# Side-chain replacements in a minibinder against 4-carboxymuconolactone decarboxylase

The target was 4-carboxymuconolactone decarboxylase from Pseudomonadota.

Target sequence: MTDTSTDRRAAAMALLERLETGASERVDANLTDFDEDATEVILGFAFSDVVSRPGIDLKTREMLTVAMLASMGTASGQLDFHMRAALNTGVSRQEIVEIVYQVAVYAGVPAAMNAMSSAKKAFAERDG

Starting binder sequence: SRYSEEELKKIDSLIIFVEEKQSGYFKENGITAEDLRQQAKRMEDNGAMYPSVLFYIAEFLMIN

Modelled complex:
């Protein structure tokens, strides 16, 4: 009974708010400005249908997301956001550093260097 | 293409929208709409679902 467009949208917004306080309103406003159904359609798939699944907790999902985005090499902005989100969900700075080392093993040093740059930005914002 | 003409138009419209909304970030980091089109094409070639491509693009709105 969570498949209605209203329930799906609400679940996506709640999950986005867990990733970063205030992000849900900001992102929803921009997506609604693009297309009134965009939040439900776009974030509903990612957050309501996939990331909300109980098989892996949100902290673990953010660790995986950071690793996958870092390995892509073309998602620096998305990686910047998810480095902050990982910290917000309880991923430690040392855990992020370990993820970056593992990215170097499988995706190479350039991807790992970019990921460390994003991580440092998130660490600095939290220290400020 | 694996996506319909309507879906391809929506992808391109979202790319343009996001580039405008995040124009400062794009300029500062040397990112262009063409970069997003190339990544969307790579995702399509790798079997990404249409909503995944939209999500990749829309995530630029999460930066700030």
């Amino acid at each position: 009974m969570t498949d209605t467009s209203t329930d799906r949208r609400a679940a996506a917004m709640a999950l986005l708010e867990r990733l970063e306080t205030g992000a849900s309103e900001r992102v929803d406003a921009n997506l609604t400005d693009f297309d009134e159904d965009a939040t439900e359609v776009i974030l509903g798939f990612a957050f309501s249908d996939v990331v909300s699944r109980p098989g892996i907790d949100l902290k673990t999902r953010e660790m995986l997301t950071v690793a996958m985005l870092a390995s892509m090499g073309t998602a620096s902005g998305q990686l910047d956001f998810h480095m902050r989100a990982a910290l917000n969900t309880g991923v430690s700075r040392q855990e992020i550093v370990e993820i970056v080392y593992q990215v170097a093993v499988y995706a190479g040093v350039p991807a790992a260097m970019n990921a460390m740059s994003s991580a440092k930005k998130a660490f600095a914002e939290r220290d400020g | 293409s694996r996506y319909s003409e309507e879906e391809l138009k929506k992808i391109d419209s979202l790319i343009i929208f996001v580039e405008e909304k995040q124009s400062g970030y794009f300029k500062e980091n040397g990112i262009t709409a063409e970069d997003l089109r190339q990544q969307a094409k790579r995702m399509e070639d790798n079997g990404a679902m249409y909503p995944s491509v939209l999500f990749y693009i829309a995530e630029f709105l999460m930066i700030n």

All structures and outcomes below were predicted rather than measured, and real binding may differ.

## 1. K10R + K21V

The double replacement K10R + K21V was expected to hurt severely relative to the starting design, which served as the first running best. Both lysines lay in binder helix 1 and paired with acidic target residues: K10 formed a salt bridge with D35 while resting on F34, and K21 formed one with D33. The variant could not be placed confidently on the target, so its new contacts were unknown. Arginine retains a positive charge whereas valine cannot form a salt bridge, making K21V the more obvious suspect, although neither change was tested alone.

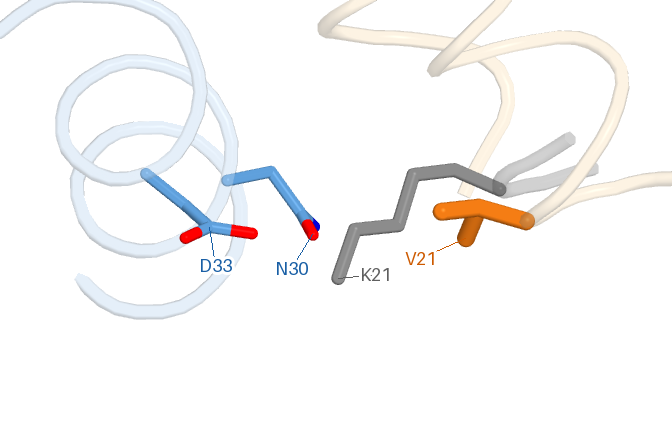
K21V overlaid on the earlier pose near target N30 and D33, with the old side chain in gray, the new one in orange and target residues in blue. Each close-up shows one of several predicted models, with close polar atoms joined by dashes; the text counts only contacts that most of the models share.

## 2. P51E + M62F

Combining P51E + M62F in binder helix 3 was also expected to hurt greatly. P51 had rested against target F45. M62 had occupied a hydrophobic pocket formed by target L16, V27, F47 and F81, with its backbone hydrogen-bonded to target R26. No reliable arrangement of the complex emerged, and this variant could not show whether the new charge, the larger ring or their combination was responsible.

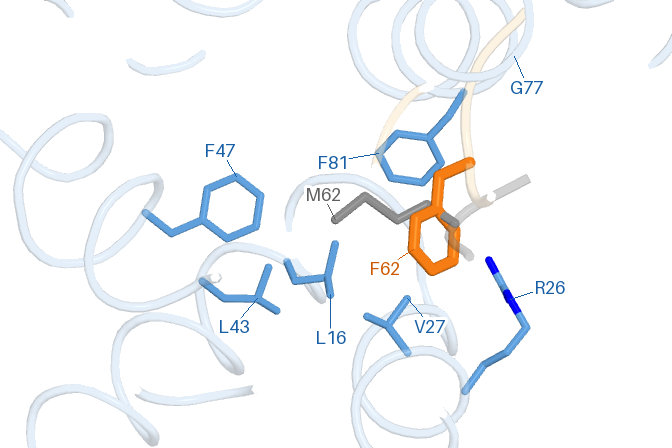
M62F superimposed on the earlier pose, among target L16, R26, V27, L43, F47 and F81.

## 3. L14F + M62V

A large loss in predicted binding followed L14F + M62V. In helix 1, F14 kept the leucine's contact with target F34 and also reached L31 and I42. V62 retained target V27, F81 and the backbone bond to R26, but no longer reached L16 or F47. Elsewhere, binder S13 and Y56 lost contact with target F34 and A75, respectively, and the backbone of binder I63 lost its hydrogen bond to target R84. The short valine plausibly left the pocket underfilled, though the bulkier F14 may also have disturbed the fit.

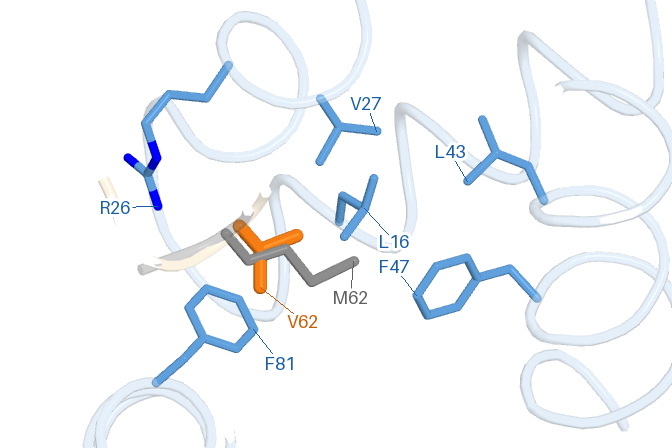
M62V with target L16, R26, V27, L43, F47 and F81.

## 4. A58V

On its own, A58V was expected to hurt. This helix 3 alanine had sat against target I42, and valine touched both I42 and L31. The added hydrophobic contact therefore brought no benefit. A β-branched side chain may have been awkward in this space, and valine also favors a helix less than alanine does, but the contacts alone did not explain the decline.

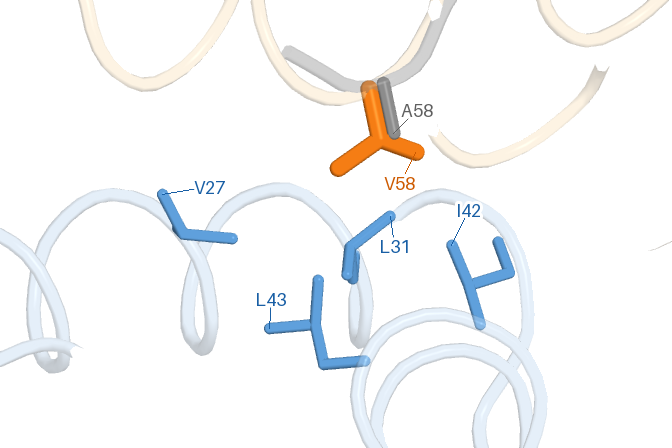
A58V beside target V27, L31, I42 and L43.

## 5. Q39L + A58M

The variant Q39L + A58M was expected to hurt badly. Q39, in binder helix 2, had lain against target T74 and formed a hydrogen bond with it, which a leucine side chain cannot do. Methionine introduced a much longer side chain where A58 had met target I42. The resulting complex was too uncertain to interpret, leaving a lost polar contact and crowding as possible, unseparated causes.

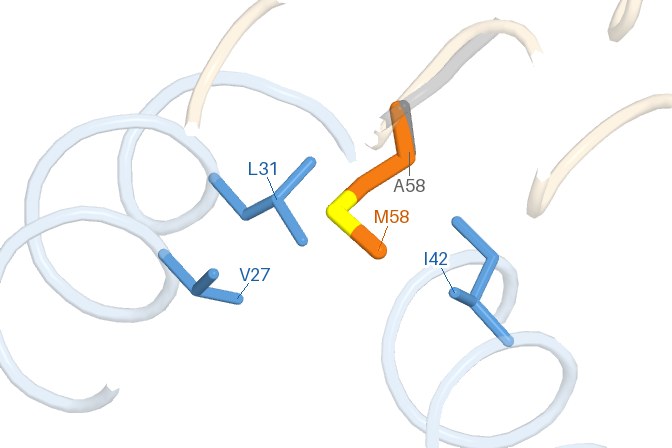
A58M with target V27, L31 and I42.

## 6. S13K + L14G

In helix 1, S13K + L14G was expected to do considerable harm. Both original residues had leaned on the ring of target F34, and the variant had no dependable bound position. Glycine removes the leucine's hydrophobic surface and tends to destabilize helices, which offered a reasonable explanation. A contribution from the longer, charged K13 could not be excluded.

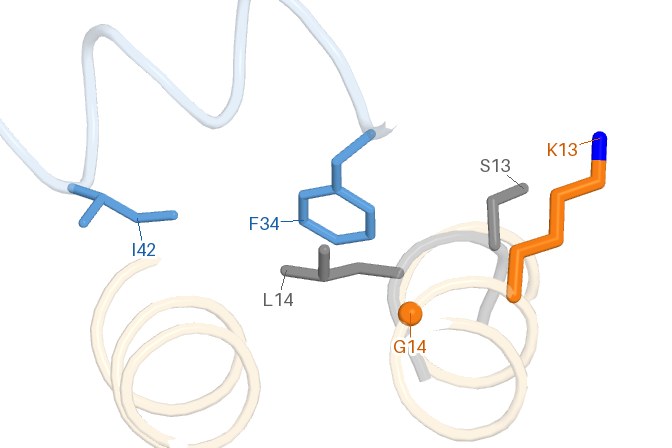
S13K + L14G near target F34 and I42.

## 7. A58D

The single replacement A58D was expected to hurt severely. Whereas alanine had presented a methyl group to target I42, the aspartate variant could not be positioned with confidence. Burying a carboxylate against hydrophobic residues carries a high desolvation cost, which probably mattered here. Together with A58V, this suggested that the site suited a side chain that was both small and nonpolar.

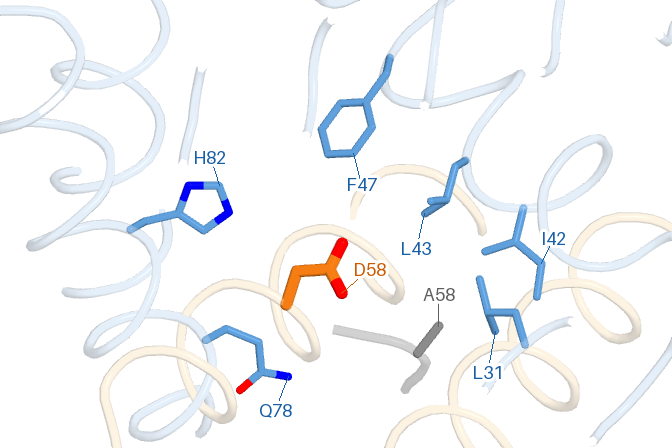
A58D overlaid on the earlier pose, with target residues including L31, I42, L43 and F47.

## 8. M62F

Made alone, M62F was expected to help, and this variant became the running best. Phenylalanine preserved the methionine's contacts with target L16, V27, F47 and F81, kept the backbone bond to R26, and additionally reached L43. The broad, rigid ring probably filled this partly aromatic pocket more completely. The same replacement had been present in variant 2, so that poor result could not be blamed on F62 alone.

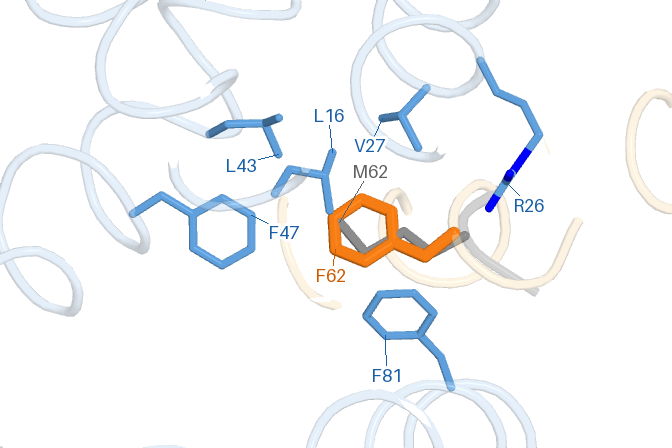
M62F surrounded by target L16, R26, V27, L43, F47 and F81.

## 9. P51L

Added to the running best, which now carried F62, P51L was expected to hurt greatly. In that background the proline only grazed target I42 and F45. Leucine might have seemed a good partner for these hydrophobic residues, yet it yielded no trustworthy placement of the binder. Such marginal contacts did not account for so large an effect, and a change in the geometry at the start of helix 3 remained only a possibility.

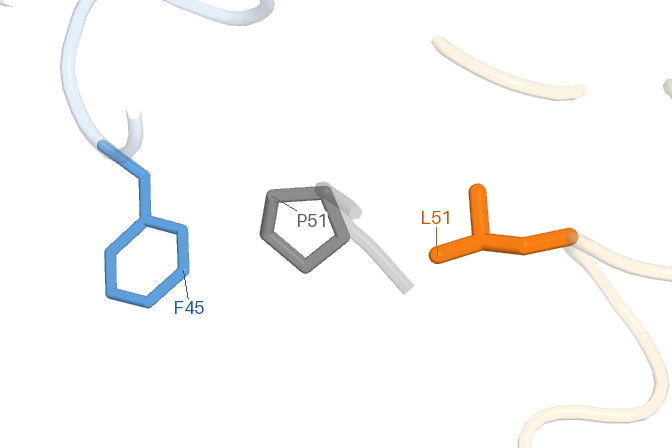
P51L superimposed on the earlier pose beside target F45.

## 10. Y25N

Predicted binding fell sharply with Y25N. The helix 1 tyrosine had lain against target G77 and hydrogen-bonded to D80, whereas asparagine made no persistent contact with the target. Binder Y56 also lost target A75, and binder F60 lost G77. Asparagine was probably too short to span the gap, and the losses in helix 3 suggested that the ring had also helped to seat nearby binder residues.

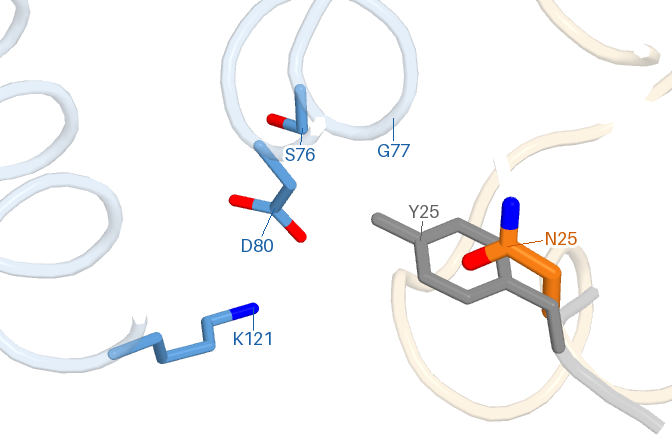
Y25N with target S76, G77, D80 and K121.

## 11. M49Y + L61E

Together, M49Y + L61E were expected to hurt substantially. M49, in the binder loop before helix 3, had touched target F45, while L61, late in that helix, had covered target N30 and L31. The variant's binding geometry was unresolved. Placing a charge against L31, near an already acidic stretch of the target, was a plausible cause, but its effect could not be separated from that of the tyrosine.

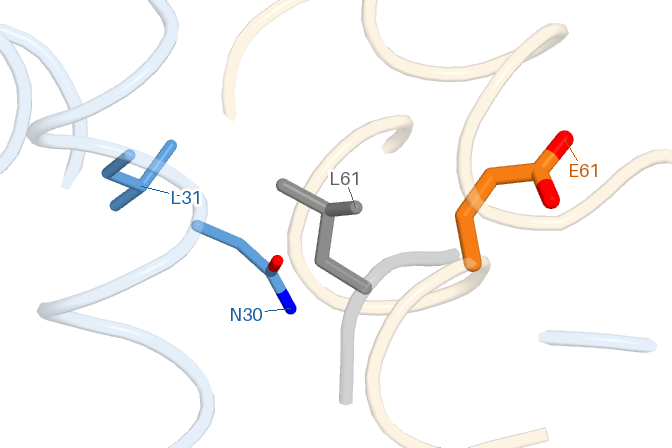
L61E overlaid on the earlier pose next to target N30 and L31.

## 12. M49S + P51E

The pair M49S + P51E was expected to help, and both replacements joined F62 in the running best. S49 only brushed target F45, which methionine had contacted fully, but E51 now lay against that ring. Binder F55 and A58 also gained contact with target I42, suggesting that helix 3 had settled more closely onto the target.

Glutamate can rest its methylene groups on a ring while leaving its charge exposed, and it is generally favorable near the start of a helix. Neither replacement could be credited alone, however. E51 and F62 had fared very poorly alongside M49 in variant 2, which differed from this one only at position 49. Serine therefore mattered in this combination, perhaps by leaving room for glutamate beside F45.

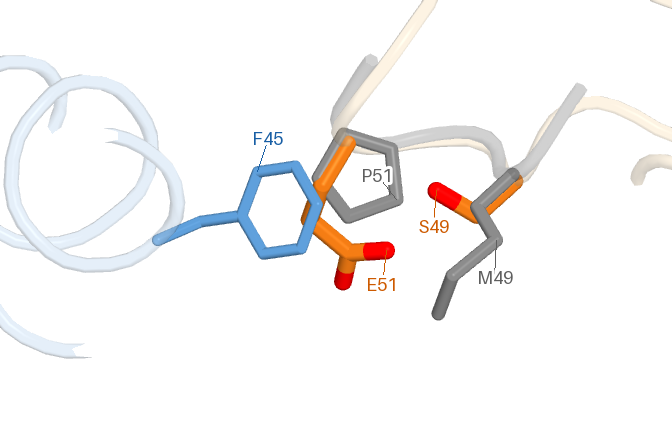
M49S + P51E beside target F45.

## 13. F55W + F62T

Against the updated running best, F55W + F62T was expected to hurt severely. In helix 3, W55 touched the same target residues as phenylalanine had: I42, L43, A46 and F47. T62 kept target V27, F81 and the backbone bond to R26, but gave up L16, L43 and F47. Hydrogen bonds from binder Y25, I63 and N64 to target D80, R84 and R26, respectively, also disappeared, although binder K21 gained contact with target N30. The resemblance to variant 3 pointed toward an underfilled pocket, without ruling out strain from the larger tryptophan.

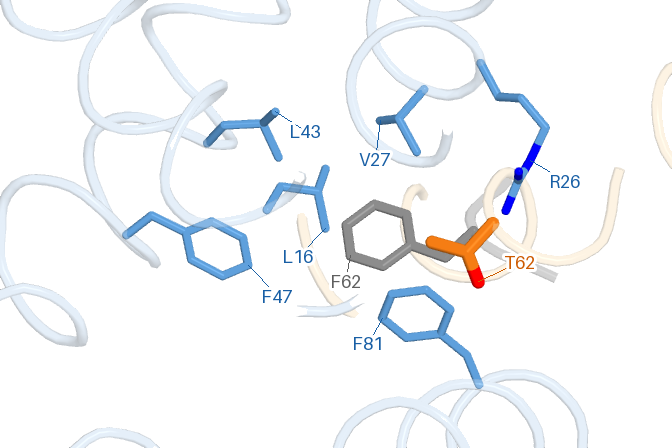
F62T among target L16, R26, V27, L43, F47 and F81.

## 14. L14K + I31L

Considerable harm was expected from L14K + I31L. K14 still touched target F34 and added a hydrogen bond to its backbone and a salt bridge with D35. In a binder loop, I31 had skimmed target S76, while its leucine replacement made no lasting contact.

The surrounding interface rearranged. Binder K10 and S13 came away from target F34, and binder F17 from target N30, while binder A58 and L61 gained F34 and K10 lay more closely against D35. The new polar bonds may thus have come at the cost of the original seating of helix 1, though I31L could also have contributed.

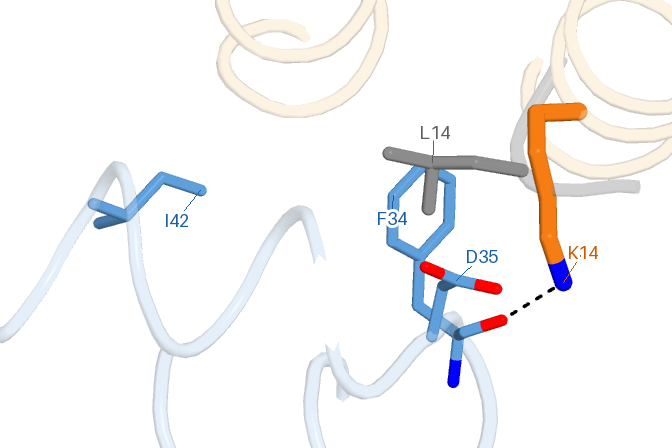
L14K with target F34, D35 and I42.

## 15. S13E + E51D

S13E + E51D was expected to be roughly neutral, and neither replacement was carried forward. E13 maintained the serine's contact with target F34, D51 maintained the glutamate's contact with target F45, and binder K21 gained target N30. Both positions appeared to tolerate these acidic side chains, perhaps because the charges could remain in solvent, although opposing effects might have cancelled.

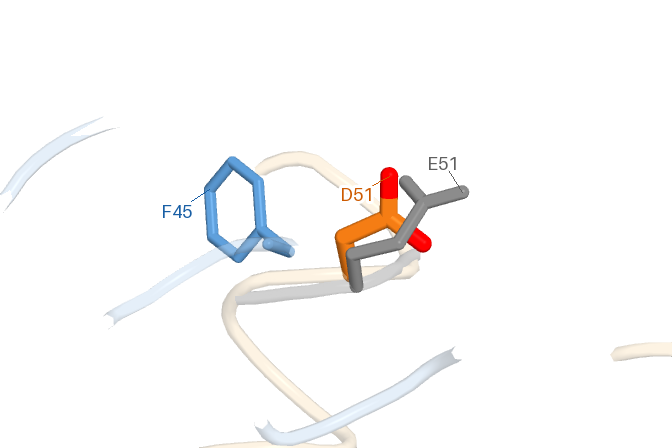
E51D next to target F45.

## 16. K10M + Y25R

With K10M + Y25R, binding was expected to suffer greatly. M10 stayed against target F34 but lost the salt bridge to D35. R25 formed no stable contact, whereas tyrosine had covered target G77 and hydrogen-bonded to both its backbone and D80. Binder Y56 also lost its packing against target A75 and Q78, and binder I63 its backbone bond to target R84. Arginine thus did not pair with D80 despite their opposite charges. Loss of the ring was a likely cause, as in variant 10, possibly compounded by the missing salt bridge.

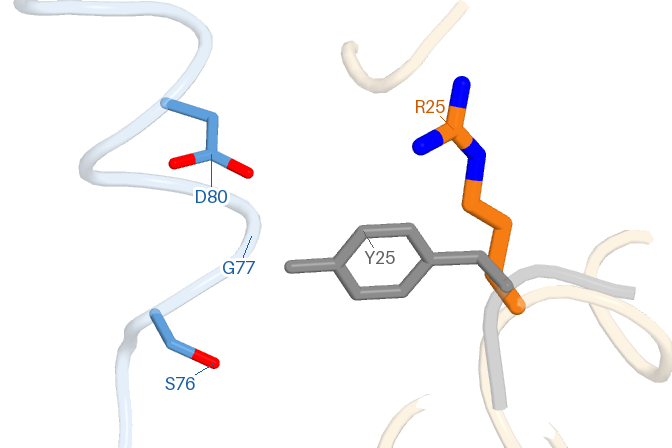
Y25R near target S76, G77 and D80.

## The final design and the target's preferences

The best design overall was variant 12, carrying M49S + P51E + M62F. It was predicted to be far better than the starting design, and its interface was modelled with confidence.

Final binder sequence: SRYSEEELKKIDSLIIFVEEKQSGYFKENGITAEDLRQQAKRMEDNGASYESVLFYIAEFLFIN

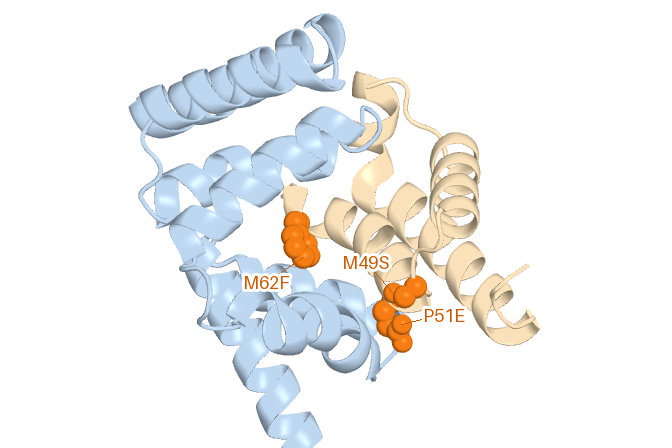
The final complex, with the target in pale blue, the binder in pale orange and the side chains of M49S + P51E + M62F as orange spheres.

The predictions favored an interface built on the hydrophobic face of binder helix 3. Position 62 did best with phenylalanine, which reached target L16, V27, L43, F47 and F81. Nearby, binder L54, F55 and L61 supplied nonpolar cover, and position 58 did best as a small alanine against target I42. Beside target F45, an acidic residue at 51 was favored when paired with serine at 49. Binder Y56, E59 and F60 gathered around target Q78, and the binder's terminal backbone bonded to target R26 and R84, although those three side chains and the last two residues were never varied.

Outside this helix, the predictions favored tyrosine at 25 for target G77 and D80. The best design also retained hydrophobic L14 and F17 around target F34, lysines at 10 and 21 opposite target D35 and D33, and Q39 bonded to target T74, though none was tested singly. The changes disfavored were added bulk or charge at 58, leucine at 51, removal of the ring at 25 and, on the evidence of paired replacements, short branched residues at 62, charge at 61 and glycine or lysine at 14. Additional contacts were not enough in themselves, and the predicted gains came where the main packing of helices 1 and 3 was preserved.